A minibinder interface with a Genomoviridae replication-associated protein

The starting design was a 63-residue helical minibinder that lay with its first helix across a replication-associated protein from Genomoviridae, possibly a single domain of it. All structures and outcomes were computed by predicting and comparing interfaces; none was measured.

Target sequence: MHILVDYFHWRMSLLLWGPSRTGKTMWARSLGSHAYFGGLFSLEEWEIDENVDYAVFDDIQGGFKFFPAYKSWLGQQTEFYCTDRYRKKKHIQWGKPCIWLMNEDPRSQEVDLDWLEKNCIIEYIGEPLY

Starting design: NEKLYRLLIKFIALMFRSLKMSPEDKKEFGKKLAEVLSKPDATPEEISALFKEFLKEFKERKQ

Backbone model:
Amino acid sequence: MHILVDYFHWRMSLLLWGPSRTGKTMWARSLGSHAYFGGLFSLEEWEIDENVDYAVFDDIQGGFKFFPAYKSWLGQQTEFYCTDRYRKKKHIQWGKPCIWLMNEDPRSQEVDLDWLEKNCIIEYIGEPLY
Amino acid sequence: NEKLYRLLIKFIALMFRSLKMSPEDKKEFGKKLAEVLSKPDATPEEISALFKEFLKEFKERKQ
């Protein structure tokens, strides 16, 4: 069965949105070796373990507006420059999917929505996964 | 849970794109996945475990 073929063509990430306590974080963190950014993005945490298979961005403070690198991460860019809240700058080697978790509908946010819809699989999680 | 199943399949597809797997590697995983899905009680957890094991083996072979 080739049910996986439809998504092989594009460098995309997964965006899950919906109410708290539906298991989004638990599920996102259960899939393998990953970087986890809960609330604040930190290059120090990234530097500790760069050899991961994916990244989870969990309720990032300020949302997309205050995380301009979101296109680079969510778009699986092979390499790019990124800064964190401490203005530390690093050249990132990436090219891997991310899972972005948030409570509100991304369509109501200050974000490049056209880009987001073309580069993320957006899923509403309105009921418990578990 | 059908939602967990659909999310997992989508995530696996995204991972395979990023890994640049050969057709032979994709066929190998597809064969293992089909074997698990042939069981009437296959769970999302079983599929996730299969994926994690395959990734580990895939990385070891690339070394």

Along helix 1, binder L4 and L7 rested on target W27 and L129, binder F11 met target L31, Y54 and I99, and binder L14 lay against target M12, S13, P97 and I121. Binder K3 and K10 formed salt bridges with target E123. Helix 2 touched target F8, while helix 3 reached target S30, L31 and D53.

1. The first variant, with I9G in helix 1 and K26R in helix 2, scored below the starting design. Binder I9 had rested on target I3 and L4, whereas glycine only grazed I3, and arginine lost the lysine's contact with target F8. Lost hydrophobic contact or glycine's poor helix propensity may have been responsible, but the changes were not separated.

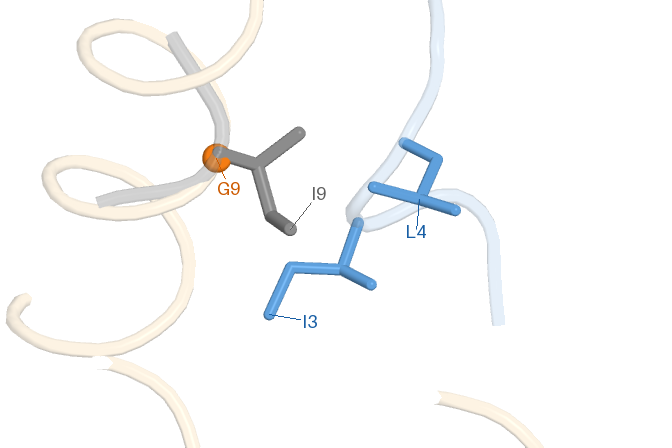
I9G beside target I3 and L4, with the old side chain in gray, the new in orange and target residues in blue. These views use one predicted model apiece and draw its polar contacts as dashes; a bond that most other predictions lack is treated as absent in the text.

2. Combining I9F and M15Y in helix 1 made predicted binding much weaker. Binder I9 had contacted target I3 and L4, and binder M15 target D53 and P97, but the variant could not be placed reliably. Either aromatic ring may have been too bulky for its site.

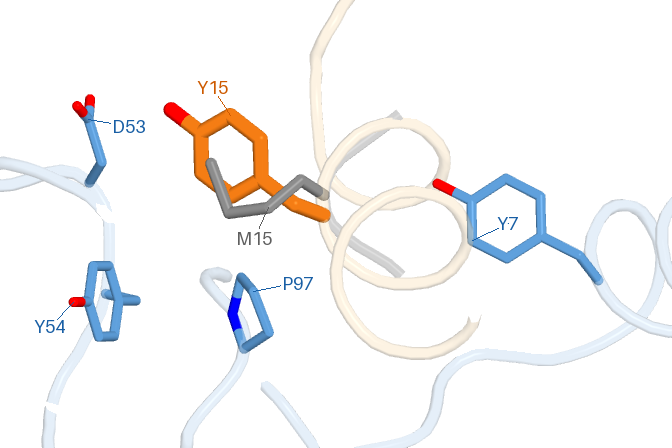
M15Y with target Y7, D53, Y54 and P97.

3. With L14S alone, in helix 1, predicted affinity fell sharply. The leucine had sat among target M12, S13, P97 and I121, and with serine no dependable binding arrangement emerged. A small polar side chain probably could not cover this largely nonpolar patch, suggesting that binder L14 was an anchor.

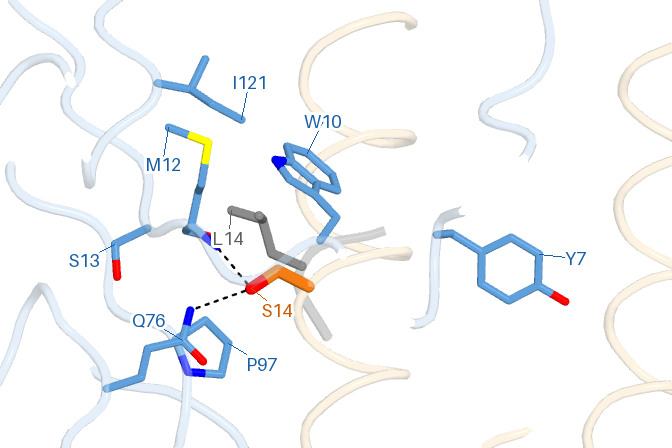
L14S with target M12, S13, P97 and I121.

4. The helix 1 pair L8W and A13I ranked far lower than the starting design. Tryptophan settled against target W27 and L31, which leucine had only brushed, while isoleucine kept the alanine's contacts with target L4 and F8 but lost Y7. Elsewhere, binder F11 gained target W27 and binder K10 lost target I121, among other shifts. The contacts did not readily explain so large a drop, although the added bulk may have disturbed the seating of the helix.

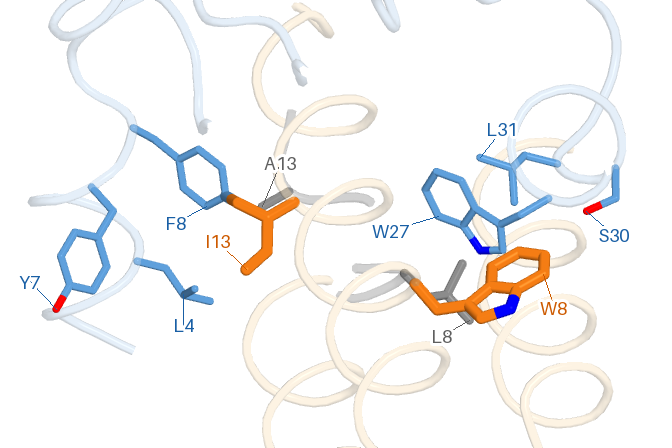
A13I and L8W with target L4, Y7, F8, W27 and L31.

5. S48L, in helix 3, scored above the starting design. Serine had scarcely reached target S30, whereas leucine lay against target L31. This hydrophobic contact apparently outweighed what binder K52 lost, namely its packing with target L31 and its hydrogen bond to the backbone of target S30. The variant became the best design so far.

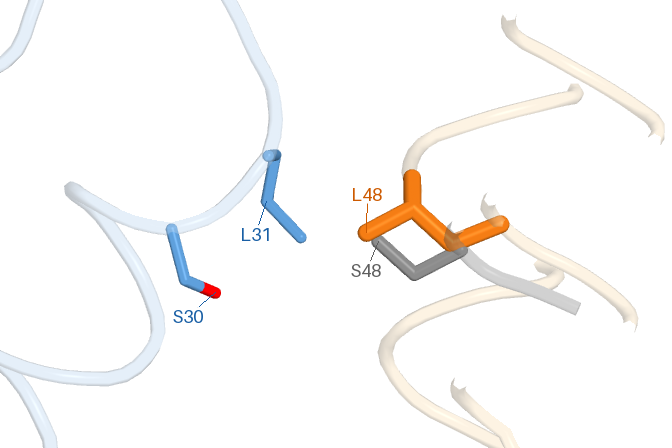
S48L with target S30 and L31.

6. When K3L, K10Q and F16M were added in helix 1, predicted affinity rose. Binder L3 stayed against target I125 and L129, giving up the lysine's salt bridge to E123 and hydrogen bond to the Y124 backbone. Binder Q10 hydrogen-bonded to target E123 in place of a salt bridge and packed against F8 and I121, while binder M16 lost the phenylalanine's contacts with target L4 and F8. Binder R6 took over the pairing with target E123, which may have made both lysines dispensable. No single change could be credited, and all three were carried forward.

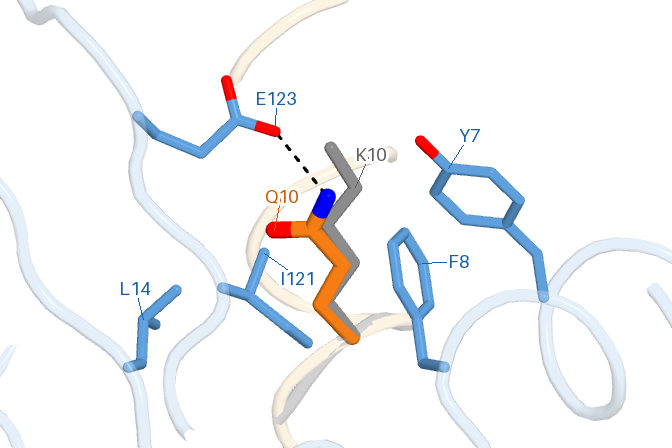
K10Q with target Y7, F8, I121 and E123.

7. L7I, in helix 1, ranked about level with the best design so far. Both isomers contacted target W27, E123 and L129, and isoleucine traded target I125 for L16. This seemed an even exchange of hydrophobic neighbours, and the variant was set aside.

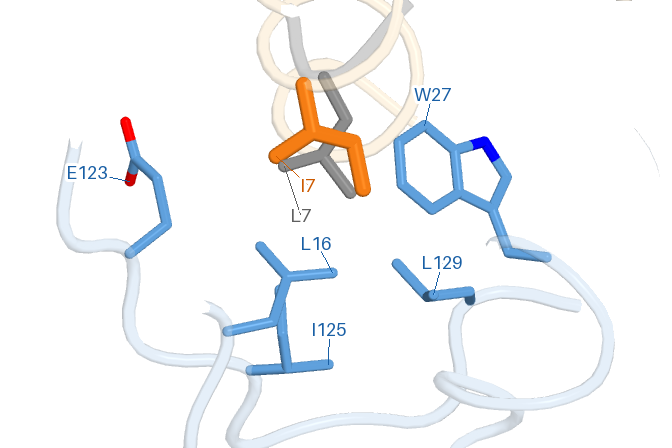
L7I with target L16, W27, E123, I125 and L129.

8. A variant with N1V in the terminal loop and Q10G and L14R in helix 1 scored far below the best design so far. Binder N1 had hydrogen-bonded to the backbone of target L129, and binder Q10 to target E123; the variant's placement was uncertain. Valine and glycine lack hydrogen-bonding side chains, and arginine would bring charge to the nonpolar patch around target P97 and I121, so each may have contributed.

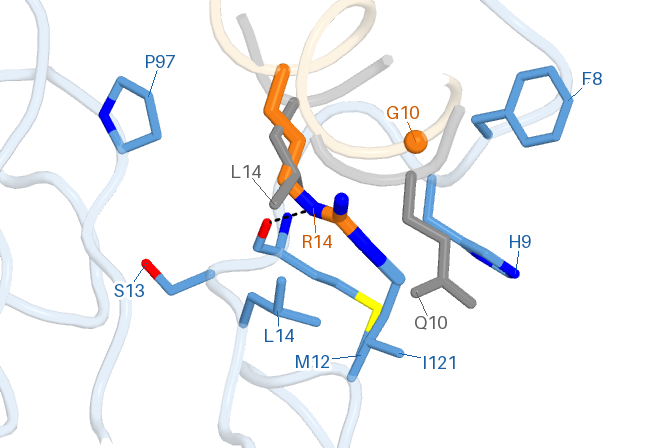
L14R and Q10G with target F8, M12, S13, P97 and I121.

9. With L3F, near the start of helix 1, predicted binding was weaker. Phenylalanine kept target I125 and L129 and also reached E123, but binder L7 lost target I125, binder Q10 stopped packing against target E123, and binder R17 lost a hydrogen bond to the target F8 backbone. The ring may have crowded its neighbours in a way that leucine and lysine had not.

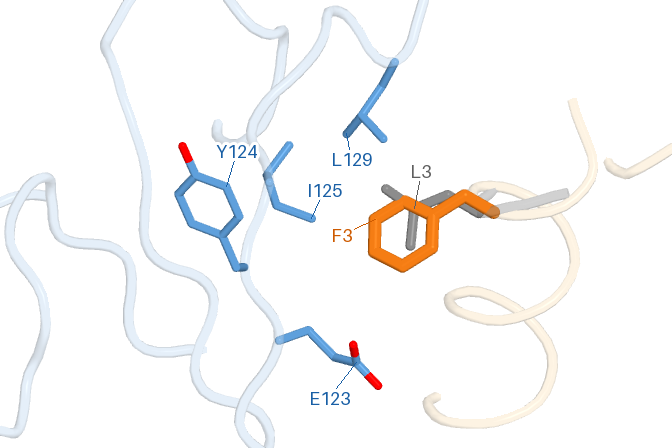
L3F with target E123, Y124, I125 and L129.

10. Together, L4F and S18D in helix 1 caused a large fall in predicted affinity. Phenylalanine added target Y130 to the leucine's contacts with W27 and L129, while binder N1 lost its hydrogen bond to target L129. Aspartate, like serine, only skimmed target Q76 and G95 to P97. These modest shifts left the size of the fall unexplained.

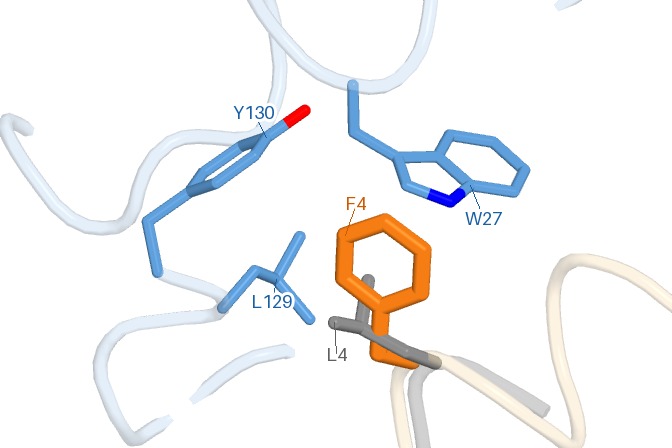
L4F with target W27, L129 and Y130.

11. L7I paired with L19H, both in helix 1, ranked higher than the best design so far. Isoleucine again exchanged target I125 for L16, and histidine formed a hydrogen bond to target D53 where leucine had lacked a consistent partner. Binder N1 lost its bond to target L129. Because L7I alone had made little difference, the gain probably depended on the histidine's polar contact, perhaps in concert with the isoleucine. Both changes were kept.

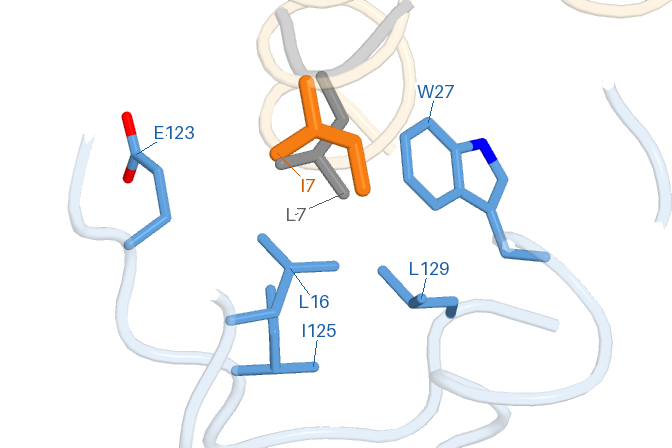
L7I among target L16, W27, E123, I125 and L129.

12. F11I with L14N, in the middle of helix 1, gave much weaker predicted binding. Binder F11 had lain against target L31, Y54 and I99, and binder L14 against the patch around target P97, but the variant had no trustworthy position on the target. Removing the ring while making the leucine site polar plausibly undermined the hydrophobic centre of the interface.

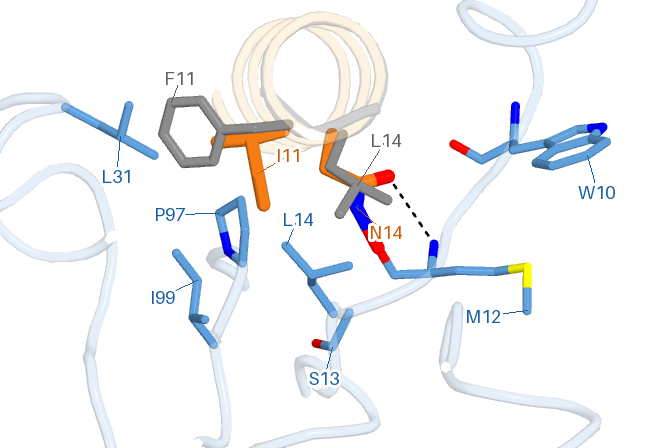
L14N and F11I with target M12, S13, L31, P97 and I99.

13. The combination of I9V and F11L in helix 1 with L48I in helix 3 scored far below the best design so far. Binder I9 had touched target I3, and binder F11 and L48 had shared target L31; the new contacts could not be assigned with confidence. All three replacements were nonpolar, suggesting that size and shape mattered at one or more of these positions.

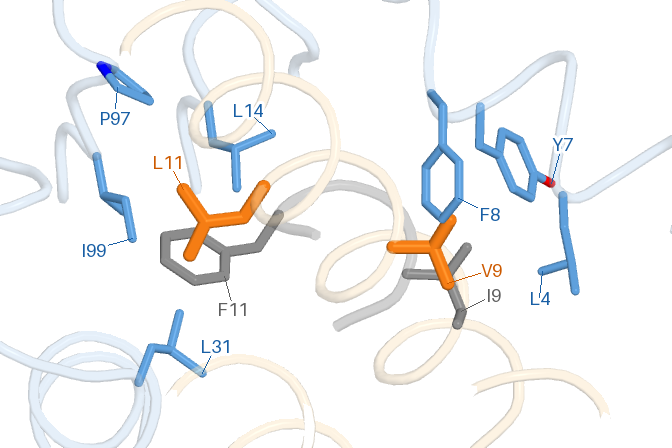
F11L and I9V with target L4, F8, L31, P97 and I99.

14. K52Y, in helix 3, left predicted affinity essentially unchanged. Lysine had only grazed target S30 to G32, whereas tyrosine packed against target L31 and hydrogen-bonded to its backbone. Binder N1 regained its bond to target L129, but binder K59 lost its salt bridge to target D53. Gains and losses may have cancelled, and the change was not kept.

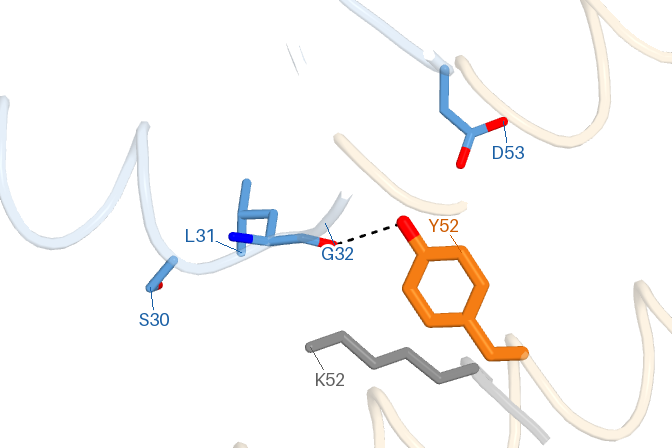
K52Y with target S30, L31, G32 and D53.

15. With I7A, I12F and A13G in helix 1, predicted affinity fell steeply. Binder I7 had contacted target L16, W27, E123 and L129, binder I12 had brushed target L4, and binder A13 had rested on target F8. No reliable complex was obtained, so a cavity at position 7, excess bulk at 12 and a helix loosened by glycine all remained possible causes.

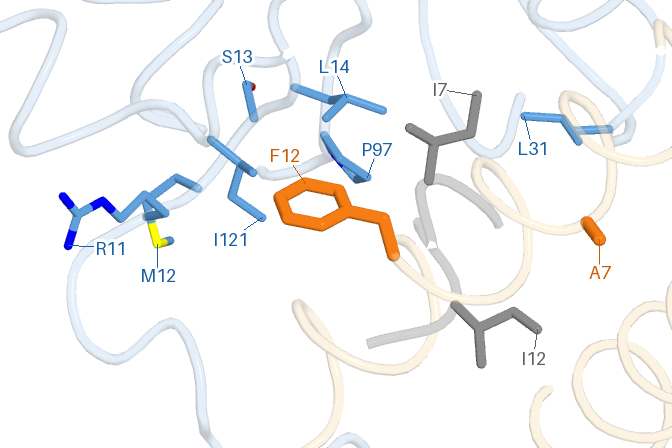
I7A and I12F, overlaid on the earlier design's pose, with target M12, L31, P97 and I121.

16. R6K and F11N in helix 1, with L55G in helix 3, ranked far lower than the best design so far. Binder R6 had paired with target E123, binder F11 had met target L31, Y54 and I99, and binder L55 had lightly touched target D53. How the variant would sit was unclear. Lysine preserved the charge, so a polar residue in the ring's hydrophobic site or glycine within a helix seemed likelier causes, though neither was isolated.

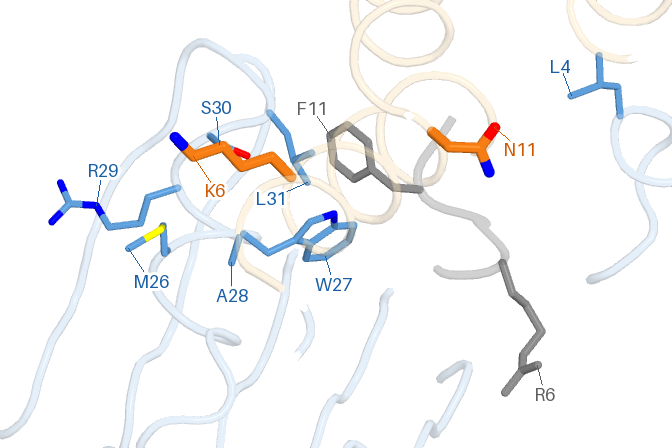
F11N and R6K, overlaid on the earlier design's pose, with target L4, W27, S30 and L31.

The best design overall was variant 11, which carried K3L, L7I, K10Q, F16M, L19H and S48L. It ranked far higher than the starting design, and its interface was predicted with confidence.

Final design: NELLYRILIQFIALMMRSHKMSPEDKKEFGKKLAEVLSKPDATPEEILALFKEFLKEFKERKQ

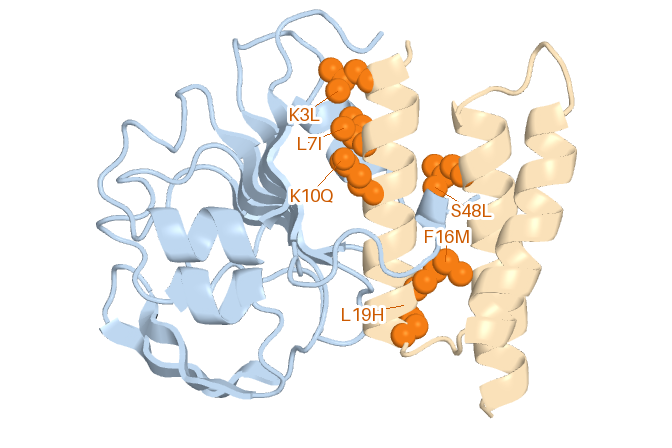
The final complex, with the target in pale blue, the binder in pale orange and side chains that differ from the start as orange spheres.

Against this target, the predictions favored a closely fitted hydrophobic face on helix 1. The clearest requirement was leucine at binder position 14, against target M12, P97 and I121. Phenylalanine at 11, against target L31, Y54 and I99, also appeared important, although it was only replaced alongside other changes. Leucines at binder positions 3 and 4 and leucine or isoleucine at 7 suited the surface around target W27, I125 and L129, and leucine at 48 extended the packing on target L31. Around this core, the favored design offered polar partners to two acidic residues: binder R6 and Q10 for target E123, and binder H19 and K59 for target D53.

The predictions disfavored polar residues at binder position 14 and an aromatic ring at 3. They also disfavored combinations that placed glycine within a helix or added bulky rings along helix 1. Additional contacts were not sufficient for stronger predicted binding, which seemed to depend on side chains fitting their sites while leaving the central packing undisturbed.